The target is a eukaryotic glutaredoxin, a small protein from a family that uses glutathione to reduce disulfide bonds. The site combines helical surface, a stretch of strand and the neighboring loops, and the binder is a nanobody.

Target sequence: MALPKAKEIVSSNSVVVFSKTYCPFCVEVKKLFGSLDANYKVFELDTEPDGTEIQAALLQWTGQRTVPNVFIGGNHIGGCDDTTNLHNQGKLVPLLTSAGAVTKSTA

Starting nanobody: AVQLQASGGGFVQPGGSLRLSCAASGFDVEFATMGWFRQAPGKEREFVSSIIIVLDRTNYADSVKGRFTISRDNSKNTVYLQMNSLRAEDTATYYCAKRSMGYPYREYDYWGQGTQVTVSS

Backbone model:
Amino acid sequence: MALPKAKEIVSSNSVVVFSKTYCPFCVEVKKLFGSLDANYKVFELDTEPDGTEIQAALLQWTGQRTVPNVFIGGNHIGGCDDTTNLHNQGKLVPLLTSAGAVTKSTA
Amino acid sequence: AVQLQASGGGFVQPGGSLRLSCAASGFDVEFATMGWFRQAPGKEREFVSSIIIVLDRTNYADSVKGRFTISRDNSKNTVYLQMNSLRAEDTATYYCAKRSMGYPYREYDYWGQGTQVTVSS
């Protein structure tokens, strides 16, 4: 079923981006995590046979219908704006570090 | 080492108020999920409230919604539970807990010592 699958994906990965391949905001979030050298998992809803059901389950679970739908450390973060705002506040890297998604700085 | 020190419990009349504190050490509360739980005599431990501090996102059990407020002071690395309009059924030992964000993700894995709240006329 879709909800247990979504929860398993989220609980098994430090960062999860539920995404659609054509979505510009999804691309922006992926670029941000990539620029931080973060370990993240992408689930492309538009290419998966159960993607529509997964997206519906995410809405029920989190209240968010839209992509990107981002989780860090098992916690629902939100979309592109939410993720970007954390970064602009200097909070995204410490959160990723706490979740084990980035390696510690050499400094 | 992670330590959680809950305090602020006591005896109070119905309709009264108490503020519980949970002072944390060994980690930064800002990047954690913190929770309050309670266990009444003869009952299972139950969820009361939680906060994901970095997101300022709070959750409450239906039984306390509108009466209890979870908050924090990051400069003191402390979480609070303001309990208003207290009722006899709120009598319990209250526990502060931390959920680890590390992989694999666990439910609350560090627990403070409880603080007793007794509501009696």

Residues are numbered sequentially along each chain, without an antibody numbering scheme. On the target, the site takes in Val10, Ser11, Asn13 and Ser14, the segment from Ile72 to Ile77, and helical residues Leu86, Lys91, Pro94, Leu95, Ser98 and Ala99, followed by Gly100. All structures and outcomes here are computed predictions, and none has been confirmed by experiment. Each candidate makes one change to the parent, the best design so far, and is compared with it.

We begin with Arg57→Ile in CDR2 and its predicted consequence for complex formation: a loss. The parent's arginine hydrogen bonds to both the backbone and the side chain of target His76. Isoleucine is shorter and has no polar group to offer. The variant has no reliable modelled pose, so its contacts are unknown, and the parent stays.

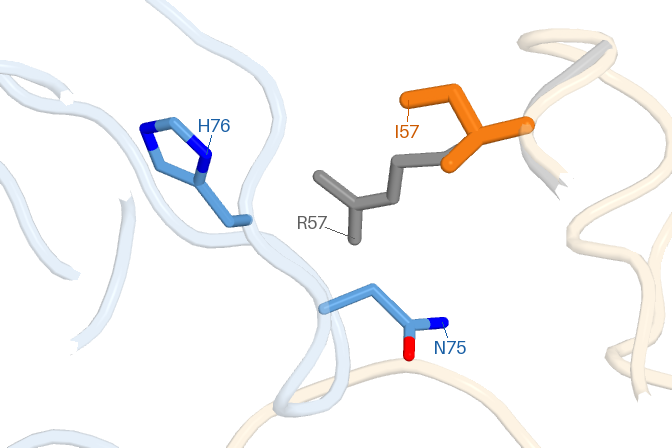
Arg57→Ile laid onto the parent's pose near target Asn75 and His76, with the old side chain in gray, the new one in orange and target residues in blue. These views use one predicted model apiece and draw its polar contacts as dashes; the text follows the consensus of the predictions, so the two can differ.

With Phe31→Leu in CDR1, the nanobody is predicted to bind more loosely than the parent. Phe31 rests against target Lys91, Pro94 and Leu95 and makes a backbone hydrogen bond to Ser98. The leucine version cannot be placed with confidence, perhaps because a smaller side chain covers this patch less well than a broad ring.

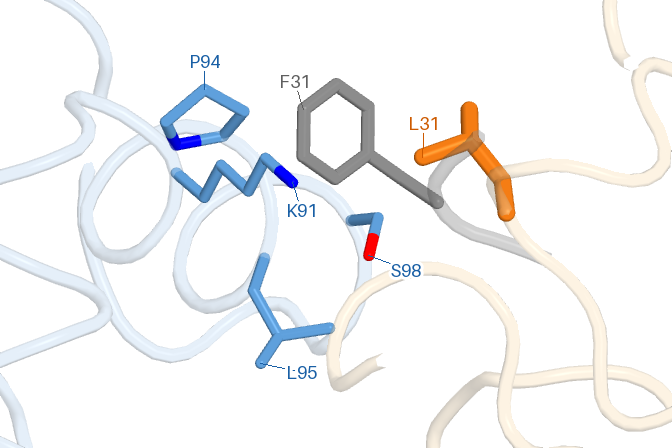
Phe31→Leu beside target Lys91, Pro94, Leu95 and Ser98.

In the modelled complex, Tyr105→Leu in CDR3 is an affinity-neutral change. Tyrosine lies against target Ser11, and leucine keeps that contact while also reaching Gly73. Neither the ring nor its hydroxyl seems essential, but with nothing gained, the parent keeps tyrosine.

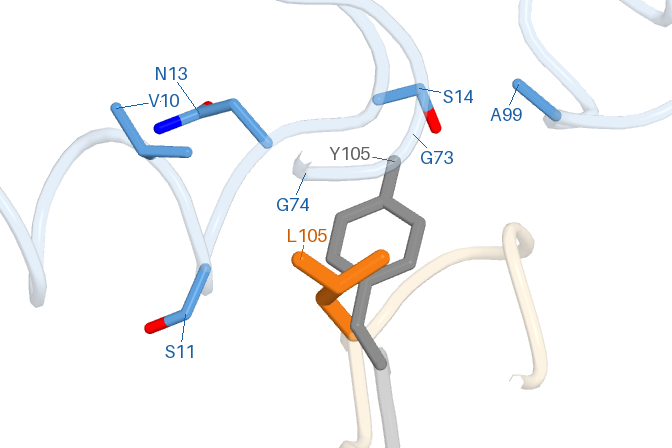
Tyr105→Leu among target residues including Ser11, Asn13 and Gly73.

For Arg57→Leu, the computed result is a loss of binding. Like isoleucine, leucine cannot supply arginine's hydrogen bonds to target His76, and no dependable pose emerges. A medium-sized aliphatic side chain appears to be a poor substitute wherever it branches.

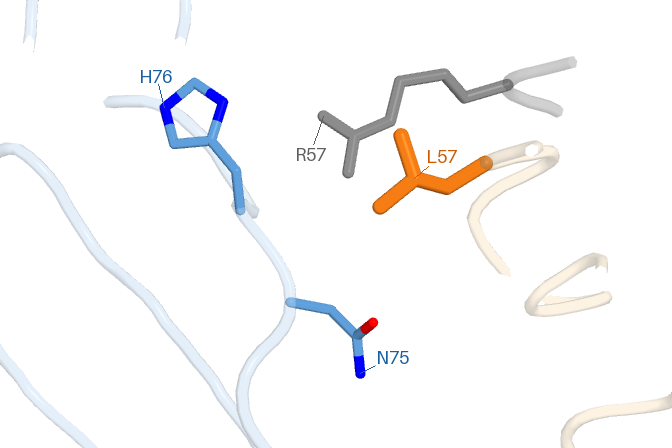
Arg57→Leu next to target Asn75 and His76.

The next candidate carries Leu55→Asn in CDR2, and it is expected to be a looser binder than the parent. Leu55 sits against target Ile77 and Leu86, both hydrophobic. The variant's placement is uncertain, but a polar amide would plausibly pay to shed its water here and get little in return.

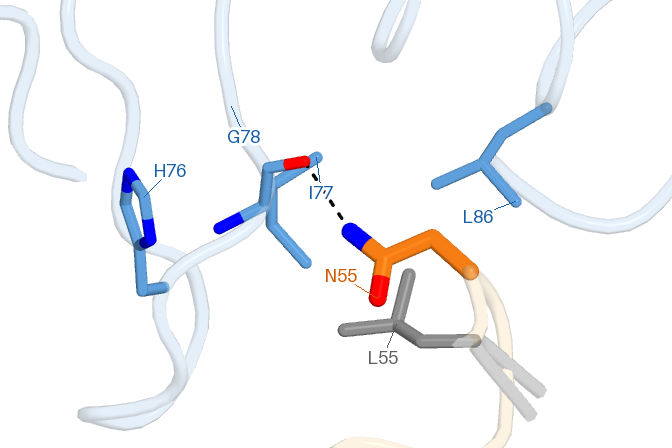
Leu55→Asn with target His76, Ile77, Gly78 and Leu86.

Tyr105→Pro is predicted to reduce affinity. The parent touches target Ser11 through this position, while the proline variant finds no convincing pose. Since leucine is tolerated, the likelier problem is the backbone: proline restricts its shape and removes its amide hydrogen.

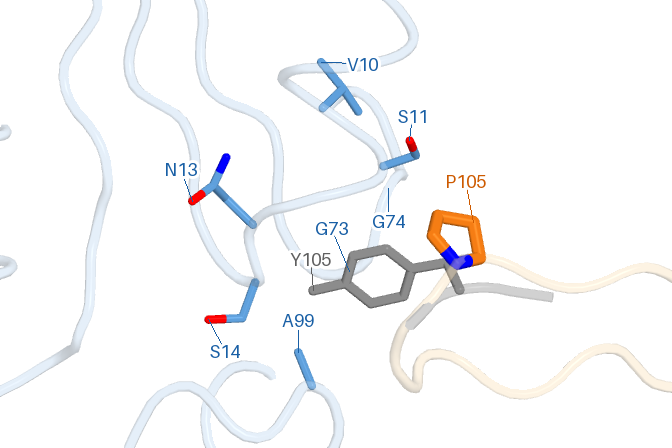
Tyr105→Pro near target Ser11, Asn13, Gly73 and their neighbors.

Now take Ile52→Phe in CDR2 and its predicted effect on complex formation: a large gain. Isoleucine contacts only target Asn75, whereas phenylalanine also reaches Ile77 and Leu95. The ring appears to bridge hydrophobic side chains on the strand and the helix, which would outweigh binder Val54 losing its own contact with Leu95. This candidate becomes the parent.

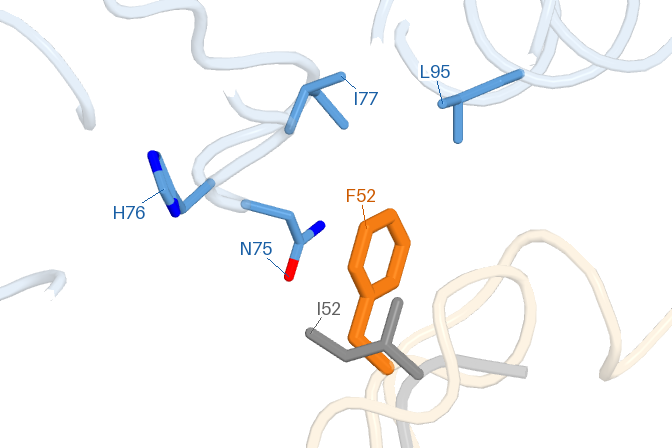
Ile52→Phe with target Asn75, His76, Ile77 and Leu95.

Phe52→Thr gives a nanobody modelled as a far looser binder than the new parent. It has no trustworthy pose, and threonine is probably much too short to span target Asn75, Ile77 and Leu95 as the ring does.

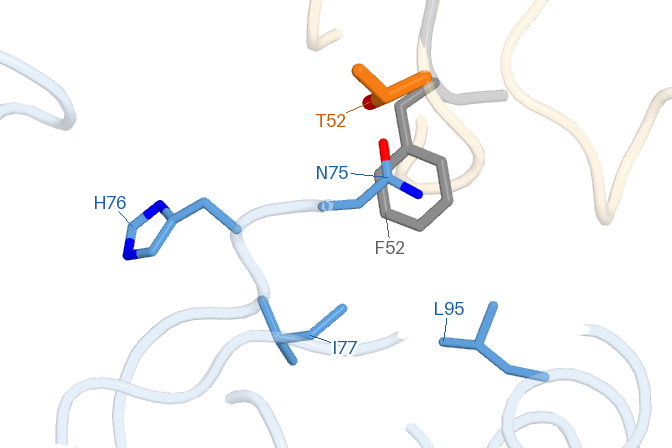
Phe52→Thr laid onto the parent's pose, beside target Asn75, His76, Ile77 and Leu95.

Arg57→Tyr is neutral for predicted affinity. The hydrogen bonds to target His76 disappear, and tyrosine only grazes His76 and Ile77. Those bonds therefore seem replaceable, at least with Phe52 present, although such faint contacts do not explain how tyrosine compensates. Arginine stays.

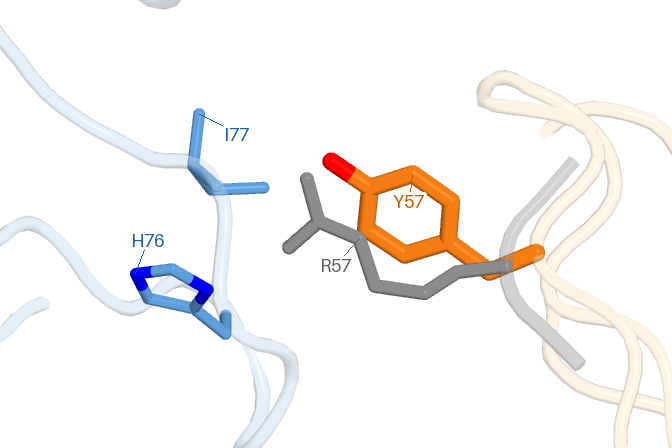
Arg57→Tyr beside target His76 and Ile77.

The computed consequence of Phe52→Leu is a loss of binding. Leucine holds on to target Asn75 but no longer meets Ile77 or Leu95, much like the original isoleucine. Hydrophobicity alone seems insufficient without the ring's reach and shape.

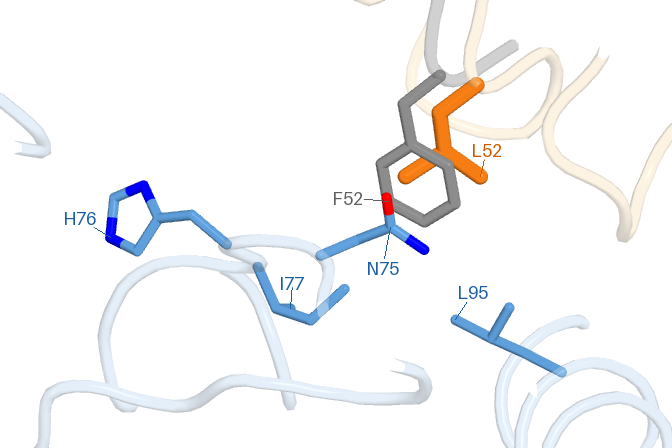
Phe52→Leu near target Asn75, His76, Ile77 and Leu95.

When the change is Arg57→Gly, the predicted binding is far looser than the parent's. The side chain that bonds to target His76 is gone altogether, and the complex cannot be modelled reliably. Given that tyrosine is acceptable, this position may need a large side chain with a polar end. Glycine may also make the backbone too flexible.

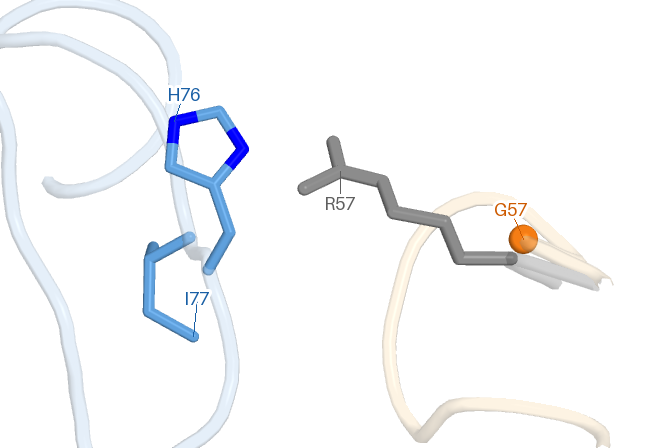
Arg57→Gly laid onto the parent's pose, with target His76 and Ile77.

In the modelled complex, Gly102→Arg in CDR3 is an affinity-enhancing change. Glycine hardly reaches target Ala99, while arginine lies against Gly100, just past the end of the helix. No salt bridge appears, so the benefit may come from the added surface of a long side chain. Arg102 joins Phe52 in the parent.

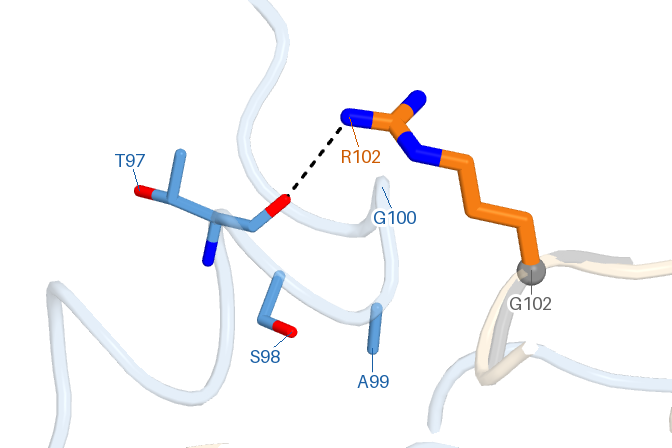
Gly102→Arg alongside target Thr97, Ser98, Ala99 and Gly100.

Met101→Leu in CDR3 makes no real difference to predicted complex formation. In this parent, methionine contacts target Gly73, Ser98 and Ala99, and leucine gives up Gly73. Elsewhere, binder Val54 regains target Leu95, while binder Thr33 loses its hydrogen bond to Asn75. These shifts may roughly cancel, and methionine is retained.

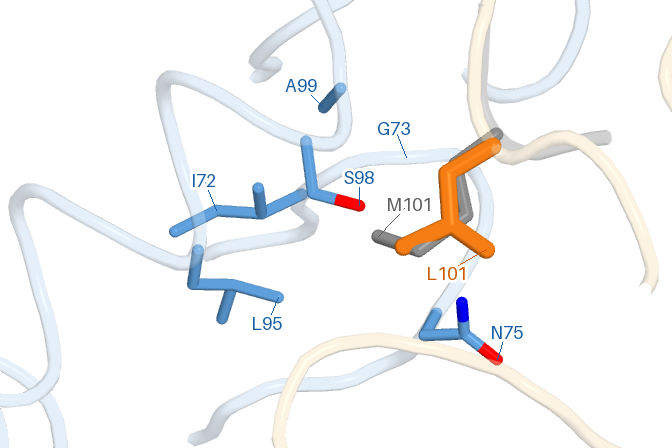
Met101→Leu among target residues including Gly73, Asn75, Ser98 and Ala99.

The candidate with Phe52→Asn is expected to bind far more loosely than the parent. No pose is clear enough to interpret. Asparagine is both small and polar, so it probably offers little to target Ile77 and Leu95, which the ring covers.

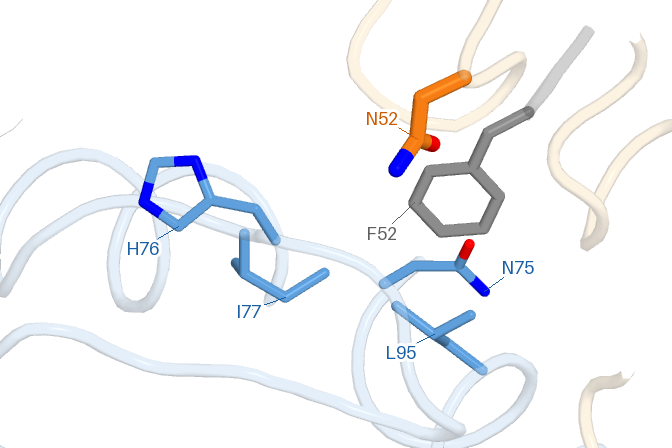
Phe52→Asn with target Asn75, His76, Ile77 and Leu95.

Arg106→Tyr in CDR3 leaves computed affinity about the same. Both residues hydrogen bond to the backbone of target Asn13 and touch Gly73, and tyrosine adds Ser11 and Gly74. Binder Arg102 also gains contact with target Ala99 and a hydrogen bond to the Ser98 backbone, while binder Tyr103 meets Asn13. The richer contacts do not account for the flat result, and the change is not kept.

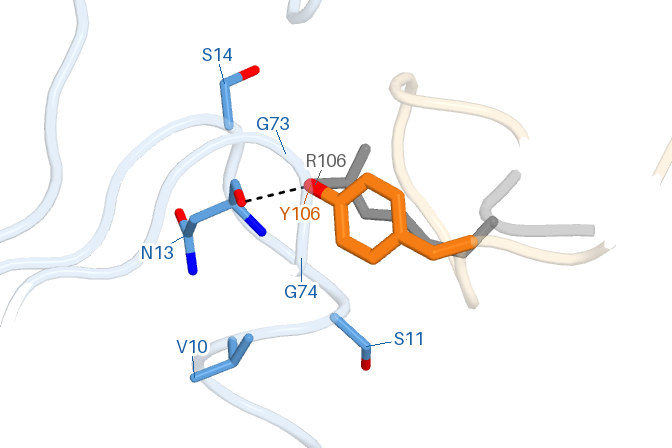
Arg106→Tyr near target Ser11, Asn13, Gly73 and Gly74.

Next comes Ser100→Asp in CDR3 and its predicted consequence for binding: a gain. Neither residue makes lasting contact with the target, but the neighbors adjust. Binder Arg102 picks up target Ala99, and binder Pro104 settles against Ser11 and Gly73. Meanwhile, binder Met101 and Tyr103 let go of target Ser98 and Ser12, respectively. Aspartate may act indirectly, by favoring a loop shape that fits better. Asp100 is carried into the parent.

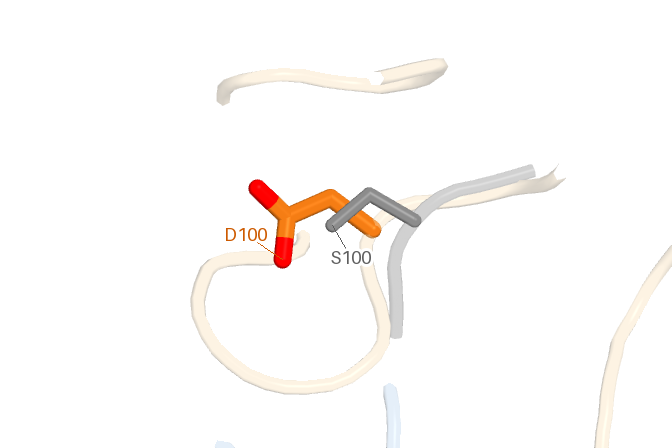
Ser100→Asp, with no target residue close enough to be drawn.

On this updated parent, Phe52→Leu yields a far looser predicted binder. Leucine again keeps target Asn75 and loses Ile77 and Leu95, and this time the pose shifts. Hydrogen bonds from binder Thr33 to target Asn75 and from binder Arg57 to the His76 side chain disappear. Binder Met101 trades target Gly73 for Ser98, and binder Val54 and Tyr103 regain Leu95 and Ser12. The ring apparently helps hold the surrounding interface in position, so it stays.

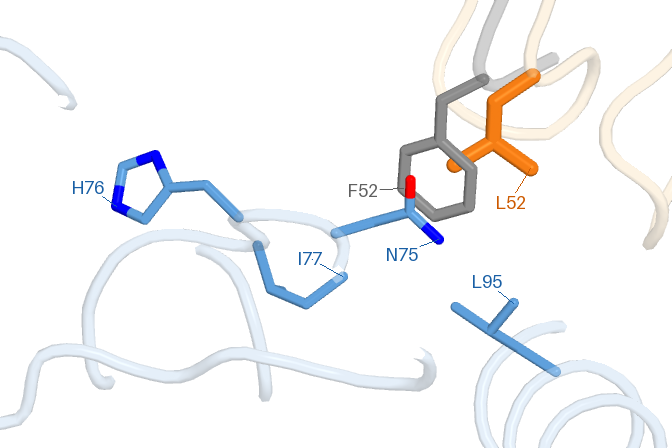
Phe52→Leu beside target Asn75, His76, Ile77 and Leu95.

For the modelled complex, Arg102→Leu is a strongly affinity-reducing change. Leucine still touches target Ala99 but misses Gly100. Binder Pro104 comes away from target Ser11, Gly73 and Gly74, while binder Met101 and Tyr103 return to Ser98 and Ser12. This undoes much of the rearrangement that accompanies Asp100, suggesting that arginine's length or charge supports that loop shape. The parent is unchanged.

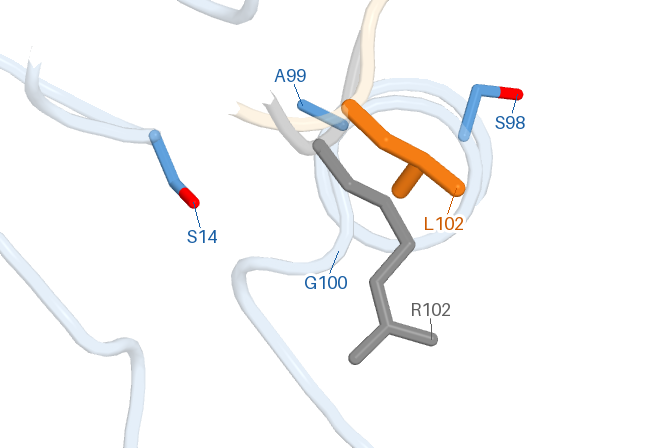
Arg102→Leu with target Ser14, Ser98, Ala99 and Gly100.

The best design in the series combines Ile52→Phe, Ser100→Asp and Gly102→Arg. It ranks far above the starting nanobody in predicted binding, and its interface is modelled with confidence.

Its sequence: AVQLQASGGGFVQPGGSLRLSCAASGFDVEFATMGWFRQAPGKEREFVSSIFIVLDRTNYADSVKGRFTISRDNSKNTVYLQMNSLRAEDTATYYCAKRDMRYPYREYDYWGQGTQVTVSS

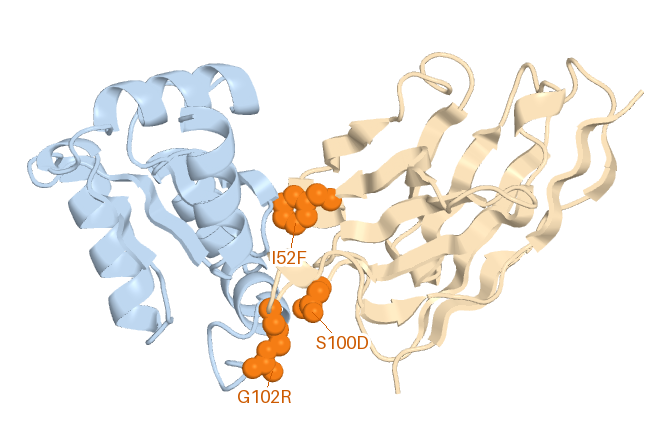
The whole final complex, with the target in pale blue, the binder in pale orange and the side chains that differ from the start as orange spheres.

Against this glutaredoxin, the predictions favor broad nonpolar coverage of the strand and nearby helices. Binder Phe52 is the clearest case, spanning target Asn75, Ile77 and Leu95, and every smaller residue tried there does worse. Binder Phe31 covers target Lys91, Pro94 and Leu95, and binder Leu55 covers Ile77 and Leu86. Position 57 does best with a large side chain that has a polar end, either arginine bonding to target His76 or, alongside Phe52, tyrosine. The final model also has a salt bridge from binder Glu30 to target Lys91 and a hydrogen bond from binder Thr33 to Asn75, though no candidate changes either position.

In CDR3, the predictions favor aspartate at 100 and arginine at 102, with the arginine against target Ala99 and Gly100 and binder Pro104 against Ser11, Gly73 and Gly74. There is some latitude nearby, since leucine at 101 or 105 and tyrosine at 106 are each tolerated. The choices they disfavor are aliphatic or small polar residues at 52, leucine at 31, asparagine at 55, glycine or a branched aliphatic residue at 57, glycine or leucine at 102, and proline at 105.